Target, restriction endonuclease subunit S from Alteromonadales (possibly a single domain): MQLANVVTIKNGRTFATGIKAHPEPTHKVVQLRDVDERSIDWDRLVDIRIETNRKVGTLEQDQILIVAKGPEKSAVYIDEPAFNNVVATQHFLVLTVNDKETLLPKFLYHYLSSGPIQAWLNGNAGGSYQSSLSKTSLSKLPFPSLSIEQQSLVLEGVESVETEVQLYATLIRARKQQLDQIFSELLKR

Starting nanobody, numbered sequentially along the chain like the target: EVQLVESGGGLVQAGGFLRLSCELRGSTFSMTLDAWFRQAPGKEREFVAGMLRGAFYAEFVKGRFTISRDNAKSTVYLQMSSLKPEDTAIYFCARFAVKRRGNRREVLEYWGRGTQVTVSS

Computed backbone of the complex, before any changes:
Amino acid sequence: MQLANVVTIKNGRTFATGIKAHPEPTHKVVQLRDVDERSIDWDRLVDIRIETNRKVGTLEQDQILIVAKGPEKSAVYIDEPAFNNVVATQHFLVLTVNDKETLLPKFLYHYLSSGPIQAWLNGNAGGSYQSSLSKTSLSKLPFPSLSIEQQSLVLEGVESVETEVQLYATLIRARKQQLDQIFSELLKR
Amino acid sequence: EVQLVESGGGLVQAGGFLRLSCELRGSTFSMTLDAWFRQAPGKEREFVAGMLRGAFYAEFVKGRFTISRDNAKSTVYLQMSSLKPEDTAIYFCARFAVKRRGNRREVLEYWGRGTQVTVSS
């Protein structure tokens, strides 16, 4: 099936005059510079003013941002937003799972972040690594039909691998500390 | 919540043996790195041995120490042999675990209070 069957995709907000801090703000904005691979730096968001009679779409828990512009189409999972008045710029696509009883938002996040899917996204972004990923292109992403139980098993595997990697990194750091001790002793001579 | 209690340190002659034990009390994690570190006077704390899926040793160990883990007793051991005066230090047990925090992983560190090992010539 296609991604659009299970997810609602919306463009981020366009700012015609750029983004500038406002003394009487109504919202905070997430820009590309505020995203560190997998997370938003909530404390550094620019405070802006949006004046409109229309409802302003804001970021909510369990949504996924995907970077639409540039060589990498990185995904960010919104776990616990720090504020309830945050908007994303047009450099992002905002994904909302239609039915959380059939699709786990975290499974979608890891699927989009996987190597094969990243390769697919770059191949459908219109040529070069710097092409924008459109809502239309993303809507056509092939998506597997898995039960909640199967999705949960995949997530357990992801958690186990990432935990193991982190603990090996800790071990590597401890082993390398011995080099610093060697040079510290040399300096004392 | 998590508490590490070392034992087995003491005074021993060069060439001797000691077995250090670390009882790990408190919550359980599915995967941990359990390790021994040491700190001699005037030096920084340094890695001695670690256990994750297998055993890993600092180069200075040179086969003299063996780390092992008994999951039934929640205990990690350091079997020390061919001890040298330069092995004199406070030996610390440590447990490293990973806690998920949103999209990020945080390494949690738990340390014992240490046990003194003194090797006389």
């Amino acid at each position: 099936m296609q991604l659009a069957n299970v997810v609602t995709i919306k463009n981020g907000r366009t700012f015609a005059t750029g983004i500038k801090a406002h003394p009487e703000p109504t919202h905070k904005v997430v820009q590309l510079r505020d995203v560190d691979e997998r997370s938003i730096d909530w404390d550094r968001l620019v405070d802006i003013r949006i004046e409109t009679n229309r409802k302003v779409g804001t970021l909510e828990q369990d949504q996924i941002l995907i970077v639409a512009k540039g060589p990498e189409k990185s995904a960010v999972y919104i776990d616990e937003p720090a504020f309830n008045n945050v908007v994303a710029t047009q450099h992002f696509l905002v994904l909302t799972v239609n039915d959380k009883e059939t699709l786990l938002p975290k499974f979608l996040y890891h699927y989009l972040s996987s190597g094969p899917i990243q390769a697919w996204l770059n191949g459908n972004a219109g040529g070069s690594y710097q092409s924008s990923l459109s809502k239309t292109s993303l809507s056509k992403l092939p998506f597997p039909s898995l039960s909640i139980e199967q999705q949960s098993l995949v997530l357990e595997g992801v958690e186990s691998v990432e935990t193991e990697v982190q603990l090996y990194a800790t071990l590597i750091r401890a082993r390398k500390q011995q080099l610093d001790q060697i040079f510290s002793e040399l300096l004392k001579r | 919540e998590v508490q590490l209690v070392e034992s087995g340190g003491g005074l021993v002659q060069a060439g001797g043996f000691l077995r250090l034990s670390c009882e790990l009390r408190g919550s359980t994690f599915s995967m941990t790195l359990d390790a021994w570190f040491r700190q001699a006077p005037g030096k920084e704390r340094e890695f001695v041995a670690g256990m994750l899926r297998g055993a890993f040793y600092a180069e200075f160990v040179k086969g003299r120490f063996t780390i092992s883990r008994d999951n039934a007793k929640s205990t990690v051991y350091l079997q020390m042999s061919s001890l040298k005066p330069e092995d004199t230090a406070i030996y610390f047990c440590a447990r490293f675990a990973v806690k998920r925090r949103g999209n990020r992983r945080e390494v949690l560190e738990y340390w014992g209070r240490g046990t003194q090992v003194t090797v006389s010539s």

All structures and binding effects here are computed rather than measured, so they may be mistaken.

## Position 105

Q: Is the Arg105→Tyr mutant predicted to bind better, worse or about the same?

A: Better. In the binder's CDR3, arginine forms salt bridges with target Glu159 and Glu162. Tyrosine gives these up but lies against Glu162 and Gln166, suggesting that a ring covering this helix is worth more than exposed charge pairs. The mutant becomes the working design, despite also losing the bridge from binder Lys43 to target Glu185.

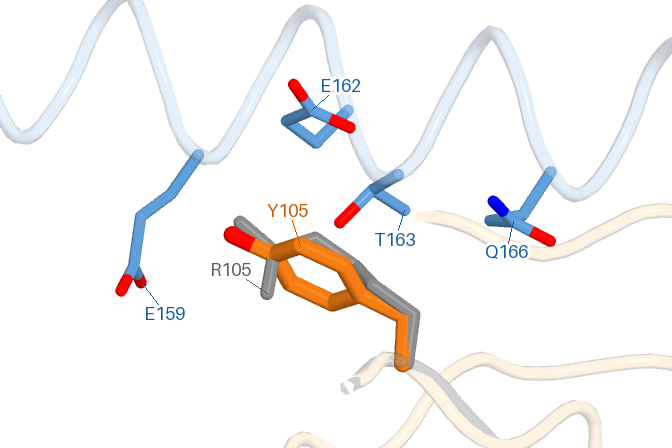
Arg105→Tyr near target Glu159, Glu162 and Gln166, with the old side chain gray, the new one orange and target residues blue. Dashes in these pictures mark polar contacts in a single prediction; only those that persist from model to model count as bonds in the text.

## Positions 56 and 102

Q: How does Phe56→His + Gly102→Arg affect modelled binding?

A: Favourably. In CDR2, histidine keeps phenylalanine's contact with target Leu171 but not Tyr168. In CDR3, where glycine only grazes target Asp79, arginine reaches Glu80 and Ala82 and hydrogen-bonds to the Glu80 backbone. Binder Leu52 and Asn103 add hydrogen bonds to target Tyr168 and Tyr109, respectively. Both substitutions are kept, though this mutant cannot divide the credit.

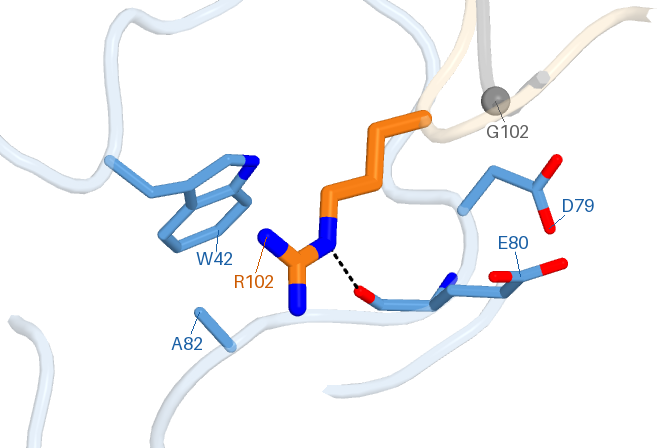
Gly102→Arg beside target Trp42, Asp79, Glu80 and Ala82.

## Positions 96 and 102

Q: Does Phe96→Leu + Arg102→Ser sacrifice predicted binding strength?

A: Yes, a great deal. Binder Phe96, in CDR3, rests on target Thr170, which leucine hardly reaches. Serine trades arginine's hold on target Glu80 and Ala82 for contact with Asp79. Both replacements are smaller, so either could leave a gap, and neither is kept.

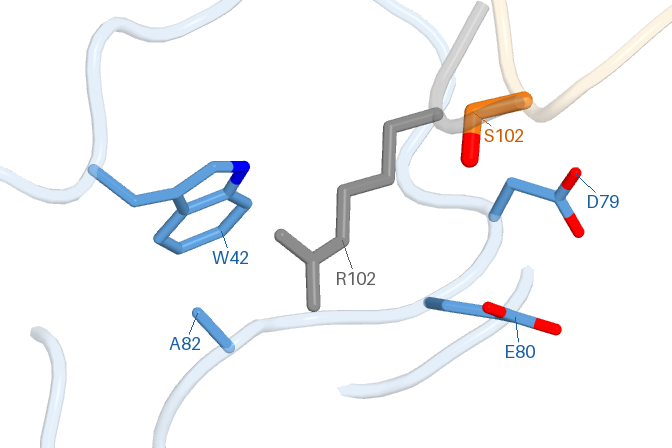
Arg102→Ser with target Trp42, Asp79, Glu80 and Ala82.

## Positions 100 and 101

Q: What does Arg100→Thr + Arg101→Tyr do to computed affinity?

A: It raises it. Threonine drops arginine's salt bridge to target Glu159 and finds no stable partner, while Tyr101 settles against target Glu80, which Arg101 only skims. Nearby in CDR3, Asn103 gains hydrogen bonds to target Arg38 and contact with Tyr77. The loop may simply sit better as a whole, and both substitutions join the working design.

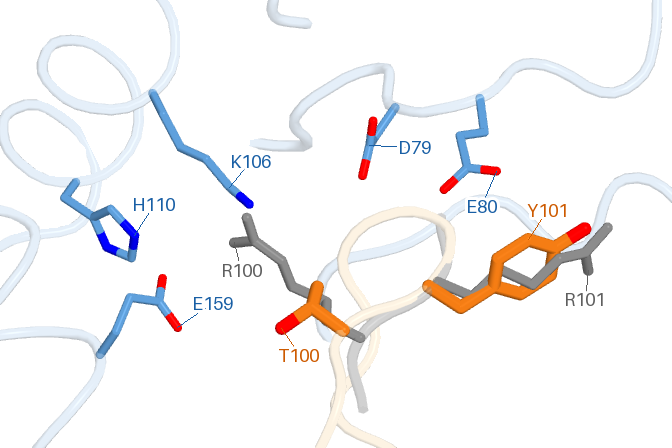
Arg100→Thr + Arg101→Tyr among target Asp79, Glu80, Lys106 and Glu159.

## Position 100

Q: Do the predictions rate Thr100→Tyr as better, worse or a tie?

A: Worse. Threonine has no lasting contact, and the ring adds only a brush with target Lys106 and Tyr109. Meanwhile, binder Tyr101 and Arg102 stop packing against target Glu80, and Arg102 leaves Trp42. The added bulk seems to unsettle its neighbours, so threonine stays.

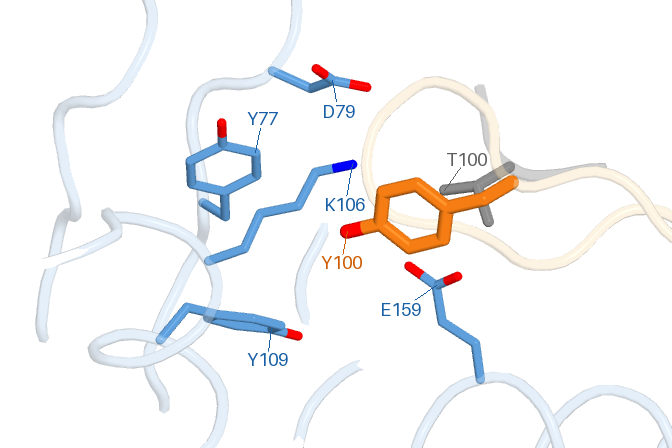
Thr100→Tyr near target Asp79, Lys106 and Tyr109.

## Positions 56 and 98

Q: What effect is His56→Arg + Val98→Pro expected to have on binding?

A: A very unfavourable one. In the working design, His56 touches target Leu171, and Val98 in CDR3 covers Thr163, Gln166 and Leu167. The mutant has no reliable modelled pose, so new contacts cannot be read. A charge beside leucine or a proline constraining the loop could be responsible, and both are dropped.

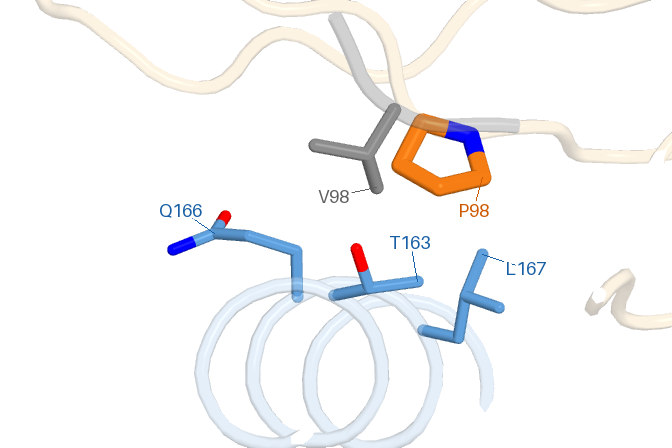
Val98→Pro beside target Thr163, Gln166 and Leu167.

## Position 103

Q: Does Asn103→Ser give up modelled binding strength?

A: Yes. This CDR3 asparagine hydrogen-bonds to target Arg38 and Tyr109 and nestles against Tyr77 and Tyr109. Serine manages only contact with Ser39 and a bond to the Tyr77 backbone, and binder Tyr105 lets go of target Arg38. The amide, which both donates and accepts hydrogen bonds, probably spans partners that a short hydroxyl cannot. Asparagine stays.

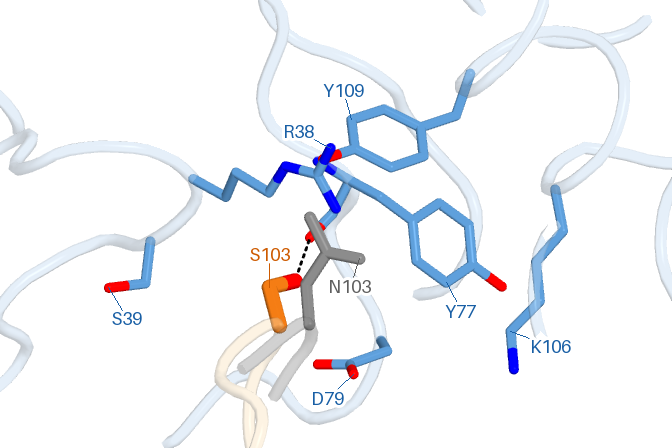
Asn103→Ser among target Arg38, Ser39, Tyr77 and Tyr109.

## Position 102

Q: What does Arg102→Gly do to predicted affinity?

A: It lowers it. Arginine lies across target Trp42, Glu80 and Ala82, whereas glycine offers just a backbone hydrogen bond to Asp79. Binder Tyr101 also loses target Glu80, and Asn103 loses bonds to Arg38. This lone reversal shows that arginine contributes in the model, perhaps by anchoring the CDR3 tip, and it is retained.

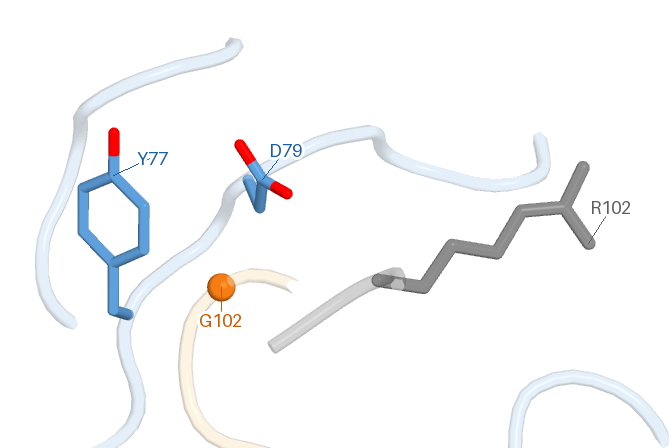
Arg102→Gly near target Tyr77 and Asp79, with the old binder laid onto the new pose.

## Positions 33 and 97

Q: Is Leu33→Val + Ala97→Trp computed to be better, worse or level?

A: Far worse. Leu33, in CDR1, fits against target Leu167, Thr170 and Leu171, while Ala97, in CDR3, just grazes Leu167. The mutant cannot be placed on the target with confidence. Valine may be too short or tryptophan too bulky, and neither is adopted.

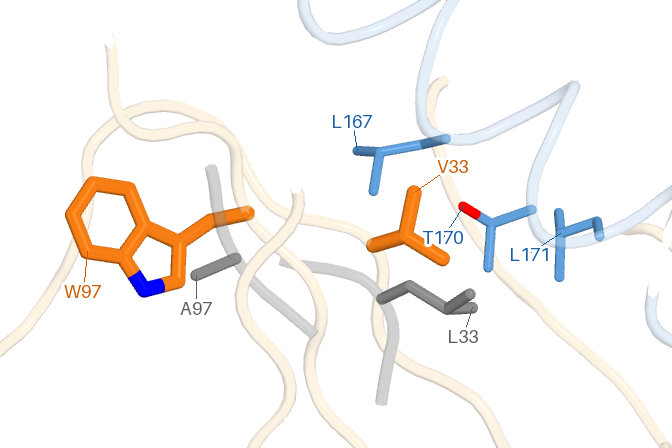
Leu33→Val + Ala97→Trp by target Leu167, Thr170 and Leu171.

## Positions 53 and 102

Q: How does Arg53→Gln + Arg102→Lys bear on predicted binding?

A: Very unfavourably. Arg53, in CDR2, forms a salt bridge with target Glu164 and leans on Tyr168; neutral glutamine scarcely meets either. Lys102 keeps a positive charge but only skims target Asp79 and Glu80, losing arginine's packing and hydrogen bond. Either loss could drive the decline, so both arginines remain.

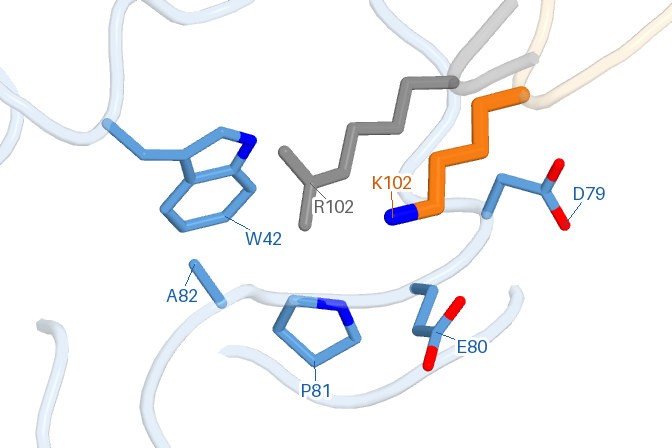
Arg102→Lys with target Trp42, Asp79, Glu80 and Ala82.

## Position 33

Q: Does Leu33→Arg cost computed binding strength?

A: Yes, severely. Leucine meets the largely nonpolar patch of target Leu167, Thr170 and Leu171, and with arginine no trustworthy pose emerges. Burying a long, charged side chain there is probably costly. The working design keeps leucine.

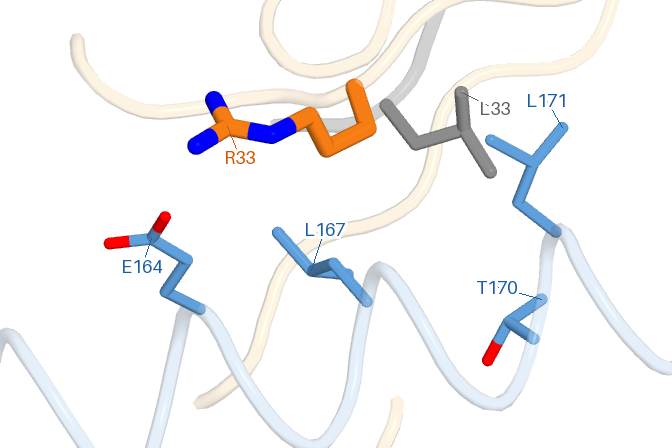
Leu33→Arg near target Leu167, Thr170 and Leu171, with the mutant laid onto the earlier design's pose.

## Positions 97 and 101

Q: What does Ala97→Gly + Tyr101→Phe do to expected affinity?

A: It reduces it. Glycine, like alanine, only brushes target Leu167. Phenylalanine loosens tyrosine's contact with target Glu80, and binder Arg102 slips off Trp42. The missing hydroxyl or a more flexible CDR3 might explain this, but the two are not separated. Both substitutions are discarded.

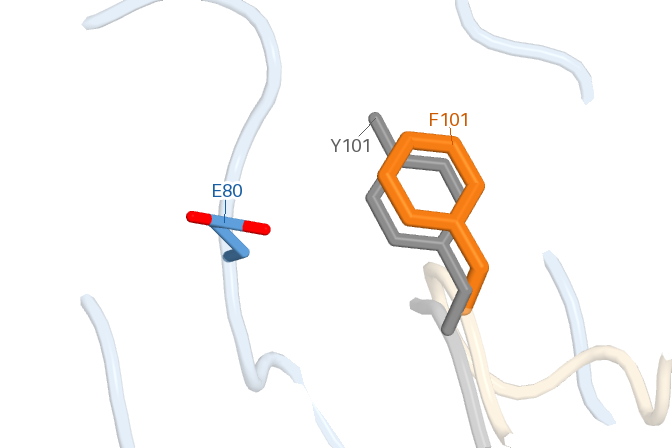
Tyr101→Phe beside target Glu80.

## Position 102

Q: Is Arg102→Tyr modelled as better, worse or a tie?

A: Worse. Tyrosine leaves target Trp42, Glu80 and Ala82 for Tyr77, Asp79 and Lys106, hydrogen-bonding to the last. Binder Tyr101 loses target Glu80, and Asn103 loses bonds to Arg38. The new contacts apparently do not repay the rearrangement of the loop, so arginine stays.

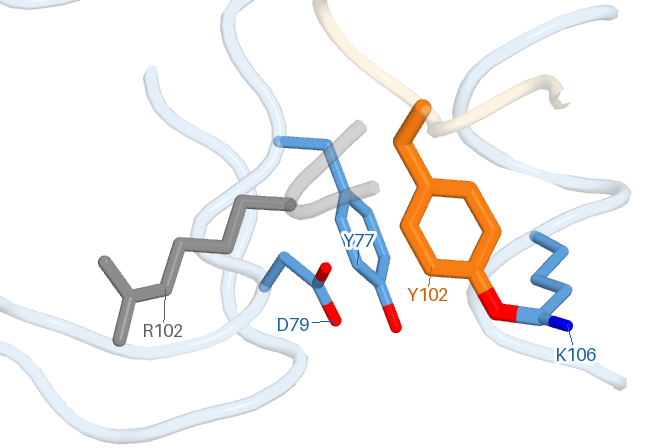
Arg102→Tyr near target Tyr77, Asp79 and Lys106, with the old binder laid onto the new pose.

## Positions 32 and 104

Q: What is the predicted effect of Thr32→Ser + Arg104→Gln on binding?

A: Unfavourable. In CDR1, serine touches target Leu167 as lightly as threonine does. In CDR3, glutamine still lies against target Ser39 but lacks arginine's hydrogen bond to it, and binder Asn103 loses bonds to target Arg38. The contacts hint at position 104 without isolating it, and neither substitution is kept.

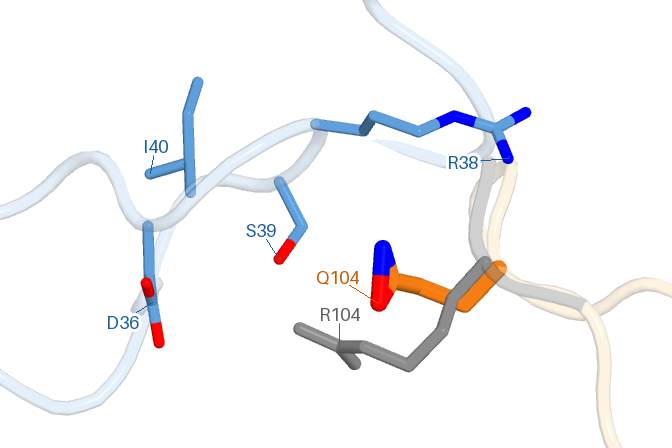
Arg104→Gln with target Asp36, Arg38, Ser39 and Ile40.

## Positions 59 and 104

Q: Does Glu59→Ser + Arg104→Ser sacrifice modelled binding strength?

A: Yes, heavily. In CDR2, Glu59 has no steady partner, and serine only grazes target Arg175. Ser104 loses arginine's hold on target Ser39 altogether. Binder Arg102 picks up target Asp62 and Tyr77, while Tyr101 leaves Glu80 and Val98 leaves Gln166, suggesting that CDR3 shifts. The pair is set aside.

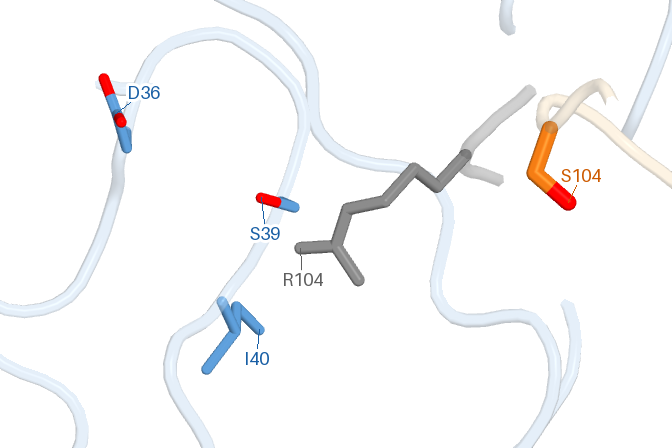
Arg104→Ser near target Asp36, Ser39 and Ile40.

## Position 59

Q: What does Glu59→Thr do to computed affinity?

A: Nothing meaningful. Glutamate makes no lasting contact, and threonine merely skims target Arg175 and Gln178. Binder Phe47 loses its backbone hydrogen bond to Gln178 at no evident cost. This tolerance suggests, without proving it, that position 104 drives the previous mutant's decline. The working design is unchanged.

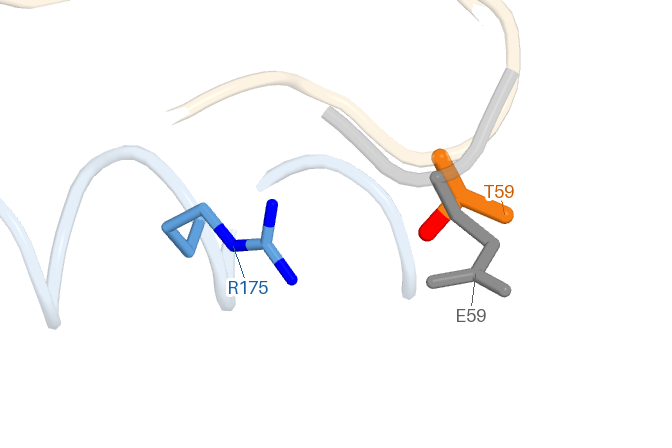
Glu59→Thr beside target Arg175.

## The final design

The best design carries Phe56→His + Arg100→Thr + Arg101→Tyr + Gly102→Arg + Arg105→Tyr. It is predicted to bind far better than the starting nanobody, with moderate confidence in the modelled interface.

Final sequence: EVQLVESGGGLVQAGGFLRLSCELRGSTFSMTLDAWFRQAPGKEREFVAGMLRGAHYAEFVKGRFTISRDNAKSTVYLQMSSLKPEDTAIYFCARFAVKTYRNRYEVLEYWGRGTQVTVSS

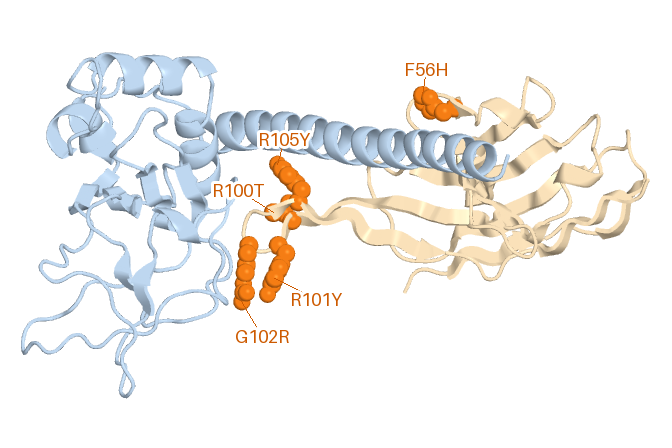
The whole final complex, with the target pale blue, the binder pale orange and side chains that differ from the start as orange spheres.

## What this target wants

The predictions favour nonpolar cover for the target helix around Leu167, Thr170 and Leu171. Binder Leu33 has the clearest support, joined by Met31, Leu52, Phe96, Val98 and framework Phe37 and Phe47. Arg53 supplies a positive charge for target Glu164, and Tyr105 lays a ring over Glu162 and Gln166. Of these positions, only 33 and 105 are tested alone.

On the neighbouring target loops, the predictions favour an intact CDR3 tip: Tyr101 against Glu80, Arg102 reaching Trp42, Glu80 and Ala82, the Asn103 amide bonding to Arg38 and Tyr109, and probably Arg104 holding Ser39. Binder position 59 accepts glutamate or threonine.

They disfavour arginine at binder position 33, a bulky tyrosine at 100, serine at 103, and every tested replacement for Arg102. Salt bridges to target Glu159 and Glu162 appear dispensable, while new contacts that disturb the CDR3 tip tend to cost more predicted affinity than they add.